Reading the interface between a minibinder and a bacterial pyrophosphatase

Our starting design is a 69-residue minibinder that lays its first helix along a helix of a bacterial pyrophosphatase, while its opening loop and second helix meet the target loop that follows.

The target sequence: MTSLISLAARFEQASKKYAADNGIRRTEEWFTLKMQEELGELTQAWMKWAGHGRRKGKSETDLHHDMSDETADLLGHVLLFARQHNIDLEAAIRRKWRFDPTTDTPFSEVD

The starting binder: SPKPLNEPQIILLIASGLGVYGSRYLMNKDDGSYTLKDFRKDFKDSLEDFIDDEDKIDEIMDMFDKVFN

Modelled complex:
């Protein structure tokens, strides 16, 4: 299982390249505003998947793909935010959710 | 036609639109690449994706305009 730190580093490389290619300055406020933007897009994608928006020719599978993409975008921006602020997500998850996110196996007696 | 929205779902739609287009505006206002006019247009367009009732859309946009225009 890829660690959250390793995954965040991969998102950082992708975000850095994208920002360079598109002339984006990733200011201090950018990281939290991107999380708000992506959550809004995920919300709208979910509403469409749930039958509330105009489909514009998209199938249920297409809508699920759109929702999946926005979920990945939000995850990426959460990881970028955590990296920007030196947040130890693994420690926070252990503290708040009471499981070890670093194991390669499901929770079991082997853990 | 899309399912009609109940009141909580209209709140969710408005919050999502402000999150998307308001954040985009705030990130880009200094270089003018995304203006308040762009924000207004995209926010209204997002309502039109979900709401058939033009009077409801007009009411929401009147509130928007009182705050931002």
């Amino acid at each position: 299982m890829t660690s959250l730190i390793s995954l965040a580093a991969r998102f950082e490389q992708a975000s850095k390249k994208y920002a360079a290619d598109n002339g984006i300055r990733r200011t201090e406020e950018w990281f939290t505003l991107k999380m708000q933007e992506e959550l809004g897009e995920l919300t709208q994608a979910w509403m469409k998947w749930a039958g509330h928006g105009r489909r514009k020719g998209k199938s249920e599978t297409d809508l699920h793909h759109d929702m999946s993409d926005e979920t990945a975008d939000l995850l990426g921006h959460v990881l970028l935010f955590a990296r920007q602020h030196n947040i130890d997500l693994e420690a926070a998850i252990r503290r708040k959710w009471r499981f070890d996110p670093t194991t390669d196996t499901p929770f079991s007696e082997v853990d | 036609s899309p399912k009609p929205l109940n009141e909580p779902q209209i709140i969710l739609l408005i919050a999502s639109g402000l999150g998307v287009y308001g954040s985009r505006y705030l990130m880009n206002k200094d270089d003018g690449s995304y203006t308040l006019k762009d924000f207004r247009k995209d926010f209204k367009d997002s309502l039109e994706d979900f709401i058939d009732d033009e009077d409801k859309i007009d009411e929401i946009m009147d509130m928007f305009d009182k705050v931002f225009n």

Along the binder's first helix, L12 rests against target T43 and M47, S16 and V20 cover target G40, R24 pairs with target E37 and E41, and M27 reaches target W30, L33 and K34. From the second helix, binder D49 and F50 engage the region around target K48. Every structure and binding outcome here is a computational estimate, and none has been measured. Each mutant is compared with the parent sequence, meaning the best design so far.

True or false: with P4D and S16N, the binder is predicted to bind less well than the parent sequence? True, and by a wide margin. Binder P4 only grazes target H52, but S16 sits against target G40 and T43 and hydrogen bonds to Q44. The mutant cannot be placed reliably on the target. Asparagine may crowd the serine's site, though either mutation could be responsible.

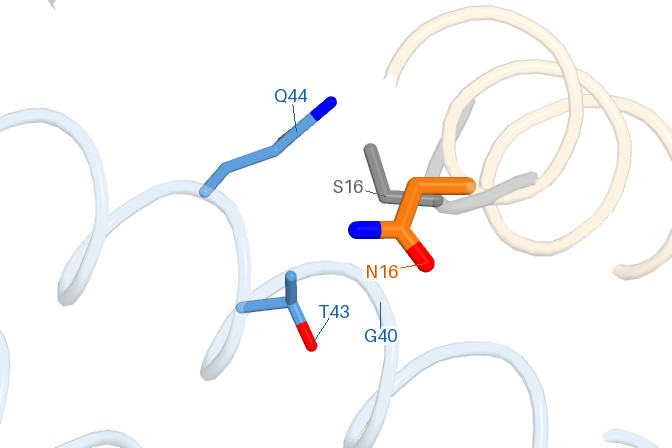
S16N beside target G40, T43 and Q44, with the old side chain gray, the new one orange and target residues blue. These views use one predicted model apiece and draw its polar contacts as dashes; only those that persist from model to model count as bonds in the text.

Is the mutant with K3V and G19A predicted to strengthen or weaken binding? To strengthen it. Binder V3 loses the lysine's hydrogen bond to target A50, but its backbone keeps a bond to target G51 and adds one to H52. In the first helix, A19 rests on target Q36, which glycine hardly reached, and binder S23 gains a hydrogen bond to that glutamine. Alanine may also steady the helix, but we cannot divide the credit. Both mutations join the parent sequence.

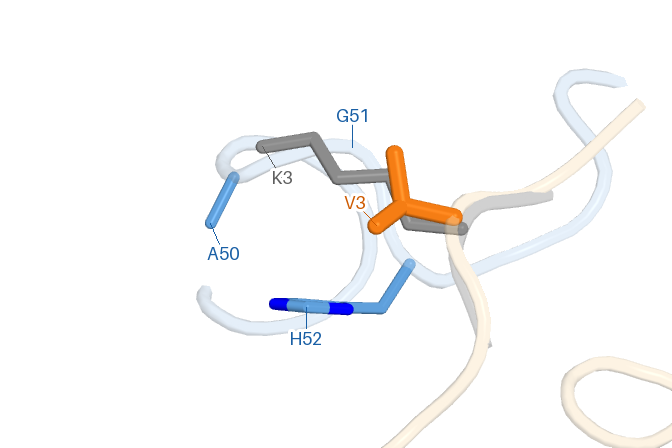
K3V beside target A50, G51 and H52.

Do P2N and R24H reduce the binder's predicted affinity? Yes, they do. Binder N2 keeps touching target G53 but loses H52, and binder V3 loses its packing against target G51. Where R24 formed salt bridges to target E37 and E41, the shorter, mostly neutral histidine offers only a hydrogen bond to E37. Lost charge pairing is a plausible cause.

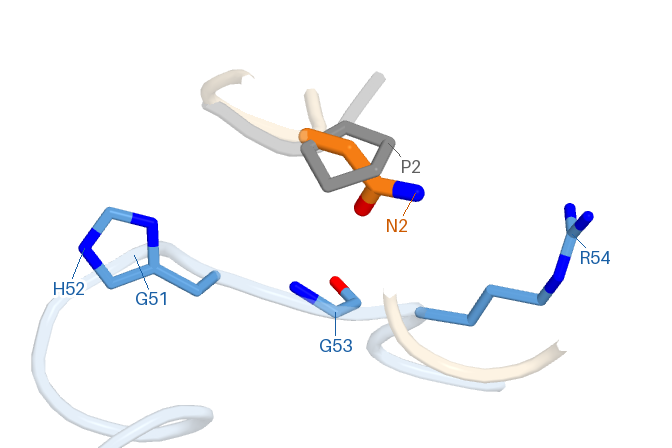
P2N beside target G51, H52, G53 and R54.

Should we worry that D49Y might damage binding? Yes, binding is predicted to worsen. In the second helix, the aspartate forms salt bridges with target K48 and K56. Tyrosine lies against both lysines and adds hydrogen bonding to target R54, but carries no charge. The added contact apparently cannot replace an acid in this positive patch.

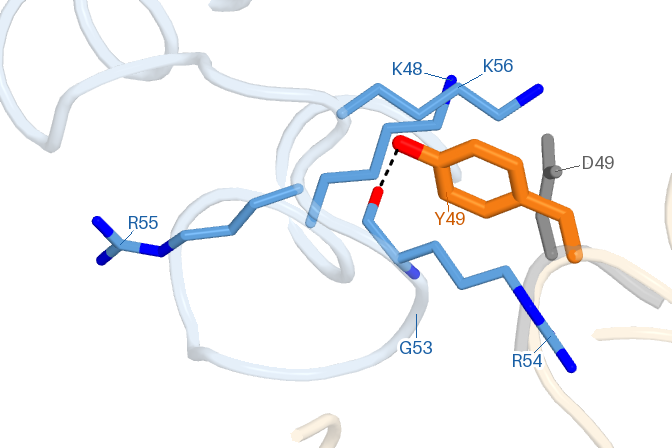
D49Y among target K48, G53, R54, R55 and K56.

How should we rate P4L with G17W: better binder, worse binder, or equivalent? Far worse, by prediction. Binder P4 and G17 merely brush target H52 and Q44, respectively, and the mutant has no dependable bound arrangement to inspect. Tryptophan may not fit where the first helix had a glycine, although losing the loop proline could also matter.

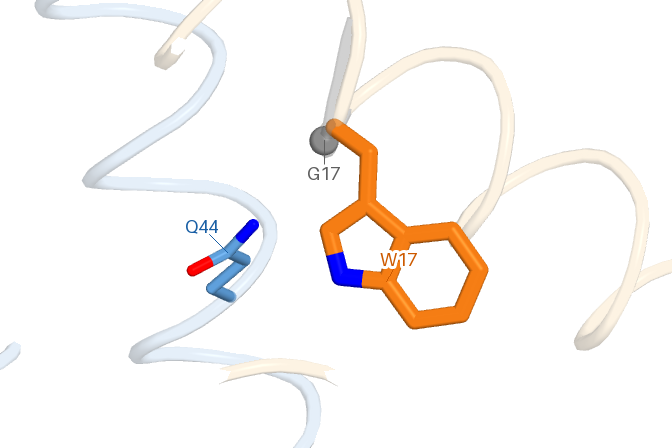
G17W beside target Q44.

If the binder carried R24F and M27V, would binding get stronger? No, it is expected to weaken greatly. Phenylalanine cannot reproduce the arginine's salt bridges to target E37 and E41, and valine lacks the methionine's reach toward target W30, L33 and K34. No convincing complex emerges, so we can only infer that this end of the first helix loses its hold.

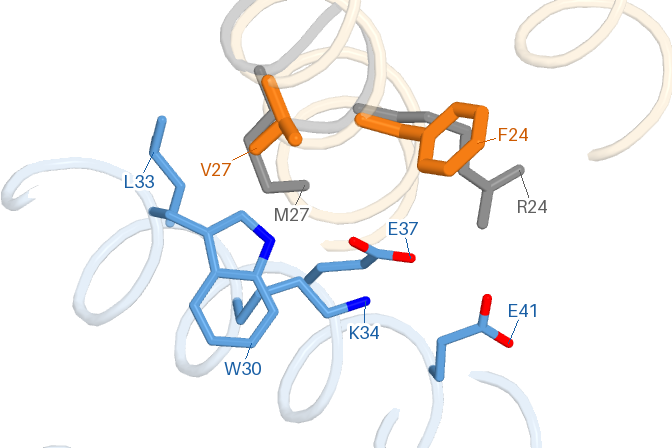
M27V and R24F with target W30, L33, K34, E37 and E41.

True or false: M27A alone leaves the binder behind the parent sequence? True, predicted binding falls sharply. Methionine spans target W30, L33 and K34, whereas alanine scarcely reaches L33. Because this mutation stands alone, we have good grounds to infer that the patch needs a long, nonpolar side chain to cover it.

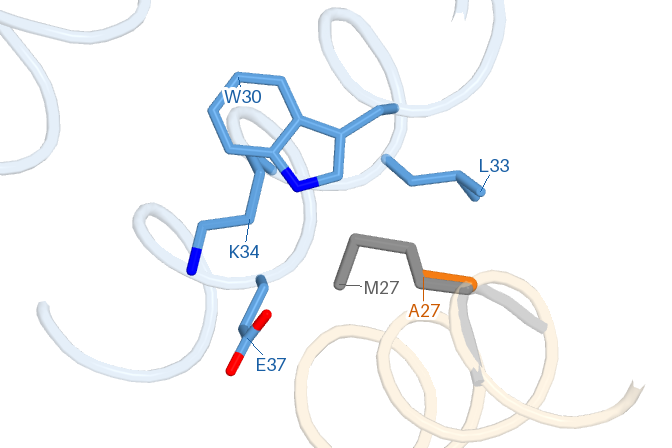
M27A with target W30, L33, K34 and E37.

Are S16A and F50L together predicted to strengthen or weaken binding? To weaken it. Binder A16 stays against target G40 and T43 but lets go of Q44, which gains a hydrogen bond from binder Y21 instead. Binder L50 retains target H52 and G53 while losing the phenylalanine's contacts with Q44, M47 and K48. Either loss could account for the decline.

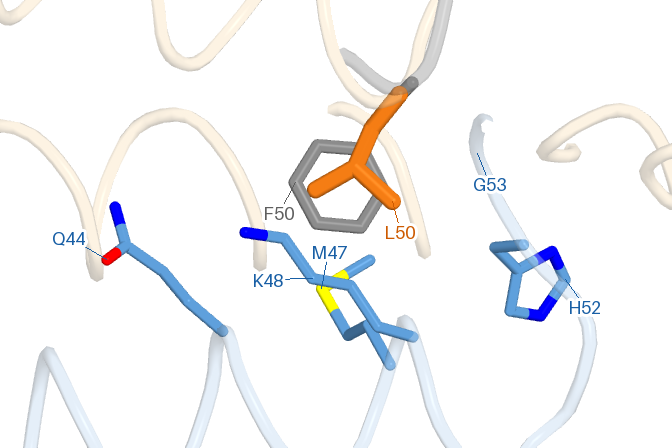
F50L with target Q44, M47, K48, H52 and G53.

Do S16R and L26A lower the computed affinity? Yes, severely. Yet in the first helix, R16 keeps the serine's partners, target G40, T43 and Q44, and A26 still touches target L33. Farther away, the binder's opening loop loses some contact with target G51 and H52 and gains R54. These contacts do not readily explain so large a drop.

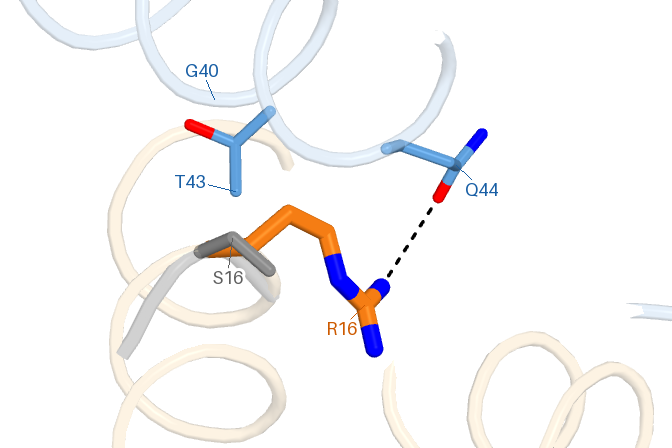
S16R beside target G40, T43 and Q44.

Is there reason to fear that P4L with S23F might wreck binding? Yes, the prediction is much worse. Binder S23 nestles against target L33 and E37 and hydrogen bonds to Q36, while P4 is peripheral. The mutant yields no trustworthy placement. A phenyl ring may be too bulky between the helices, but P4L has appeared in a poor mutant before and remains a suspect.

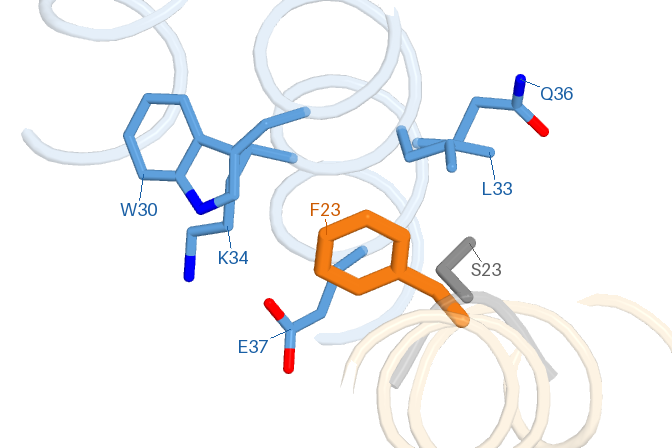
S23F with target W30, L33, K34, Q36 and E37.

Do L5K and L12F make a better binder, a worse one, or an equivalent one? A worse one, as modelled. Binder L5 lies against target M47 and H52, whereas lysine finds no lasting partner, and binder P2 and V3 lose contacts too. In the first helix, F12 keeps target T43 and M47 and adds W46. A loosened opening loop may outweigh whatever the ring contributes.

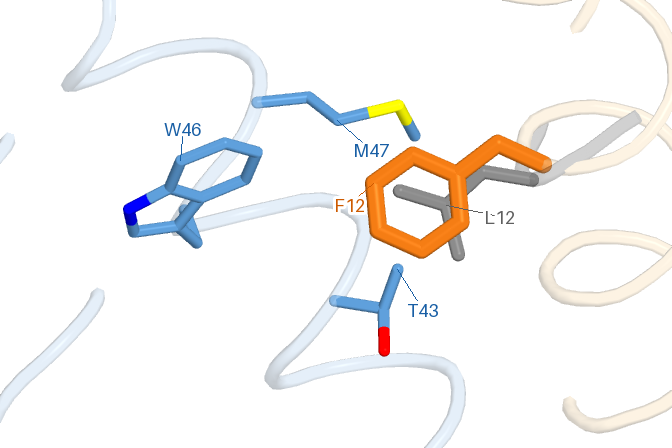
L12F beside target T43, W46 and M47.

If the binder carried P2T, would it hold the target more tightly? No, predicted binding stays about the same. The binder residue shifts from target H52 and G53 to G53 and R54, and binder V3 loses its backbone hydrogen bonds to the target loop. This tip seems to tolerate more than one arrangement. The parent sequence keeps its proline.

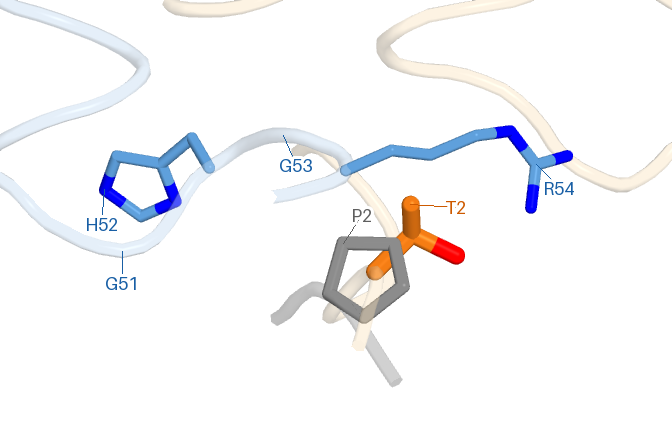
P2T beside target G51, H52, G53 and R54.

True or false: with P2M and A15M, the binder no longer matches the parent sequence for binding? False; it is predicted to bind better. Binder M2 lies on target G53 and R54, as threonine did, while position 15 in the first helix has no stable target contact before or after. Binder V3 loses its backbone hydrogen bonds, and A19 slips off target Q36. The contacts leave the gain unexplained, and both mutations are carried forward.

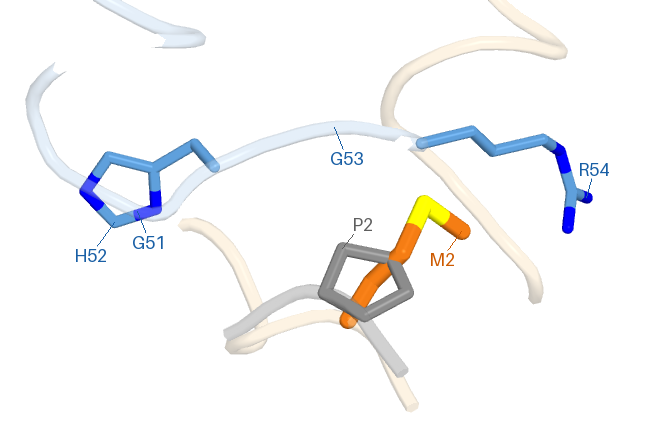
P2M beside target G51, H52, G53 and R54.

Is I57V predicted to strengthen or weaken binding? Neither; it stays about level. This position in the binder's third helix makes no sustained contact with the target as either residue, so trimming a methyl group presumably goes unnoticed at the interface. The mutation is not kept.

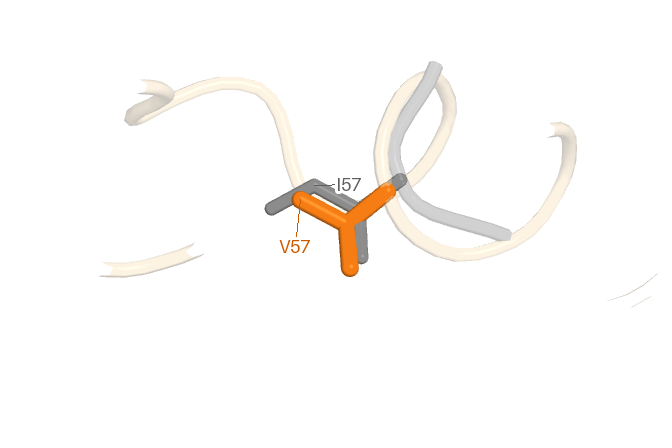
I57V, with no target residue near enough to be drawn.

Do L13M and D49I reduce the expected affinity? Yes, they reduce it. In the first helix, M13 touches target M47 just as leucine does. Binder I49 keeps the backbone hydrogen bond to target R54 but forfeits the salt bridges to K48 and K56. Recalling D49Y, we can suspect the missing negative charge, though L13M may contribute.

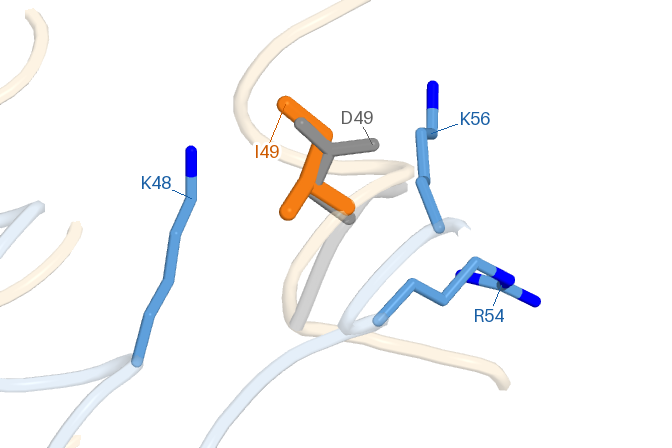
D49I with target K48, R54 and K56.

Should we be concerned that S46M might spoil binding? No, it is predicted to enhance it. Serine in the second helix hardly reaches target Q44, but methionine settles against it, and the backbone of binder V3 regains its hydrogen bond to target H52. The longer, flexible side chain probably fills unused space. S46M enters the parent sequence.

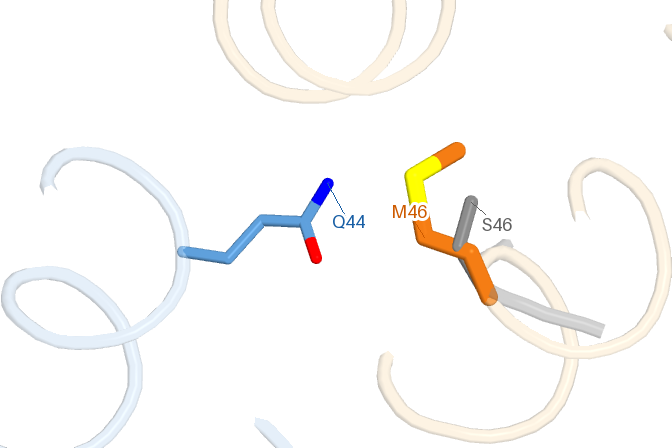
S46M beside target Q44.

What is the verdict on V3L with S23K: better, worse, or equivalent? Predicted binding is far worse. Binder L3 keeps the valine's contacts and adds a backbone bond to target G51. Binder K23 forms a salt bridge with target E37 but sits near the like charge of target K34. Meanwhile binder R24 loses target E37, binder M27 loses target K34, and binder L12 loses target M47. The lysine seems to gain its partner at its neighbours' expense.

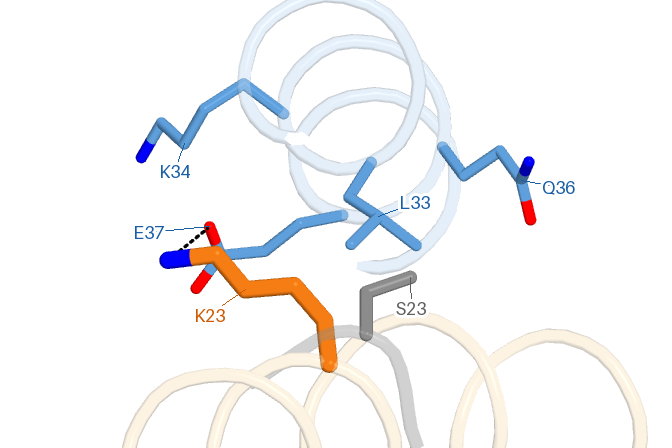
S23K with target L33, K34, Q36 and E37.

If the binder carried L13R and F50T, would binding get stronger? No, it is computed to become much weaker. Binder R13 still touches target M47 and adds a hydrogen bond to the backbone of H52. But T50 only skims target H52 and G53, abandoning Q44, M47 and K48, and the binder's opening loop sheds contacts. Losing the ring is a likely cause, consistent with the mutant containing F50L.

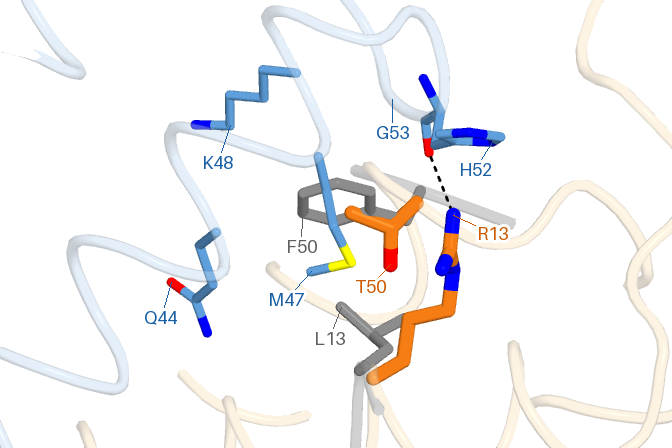
F50T and L13R with target Q44, M47, K48, H52 and G53.

The best design overall carries P2M, K3V, A15M, G19A and S46M. Its interface is modelled with confidence, and it is predicted to bind far better than the start.

Its sequence: SMVPLNEPQIILLIMSGLAVYGSRYLMNKDDGSYTLKDFRKDFKDMLEDFIDDEDKIDEIMDMFDKVFN

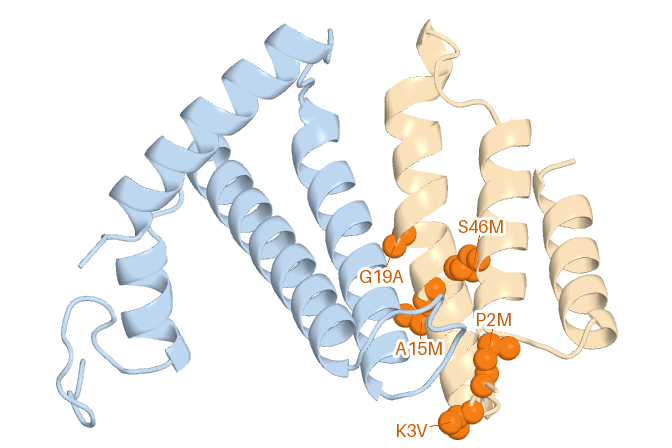
The whole final complex, with the target pale blue, the binder pale orange and side chains that differ from the start as orange spheres.

So what does this target want? The predictions favor a long, nonpolar side chain at binder position 27 over target W30, L33 and K34, an acid at binder position 49 between target K48 and K56, and methionine at binder position 46 against target Q44. Single mutations support each of these.

Paired mutations suggest, less firmly, keeping the binder's aromatic F50 where the target helix meets its loop, positive R24 facing the target's glutamates, nonpolar L5 on target M47, and small serines at binder positions 16 and 23. The binder's V3 and A19 are favored as a pair, as are M2 and M15. The predictions discourage shortening the nonpolar anchors, removing paired charges, and putting bulk at binder positions 16, 17 or 23, and they leave replacing binder P4 under suspicion. Above all, they favor filling spare room while leaving the established packing and salt bridges in place.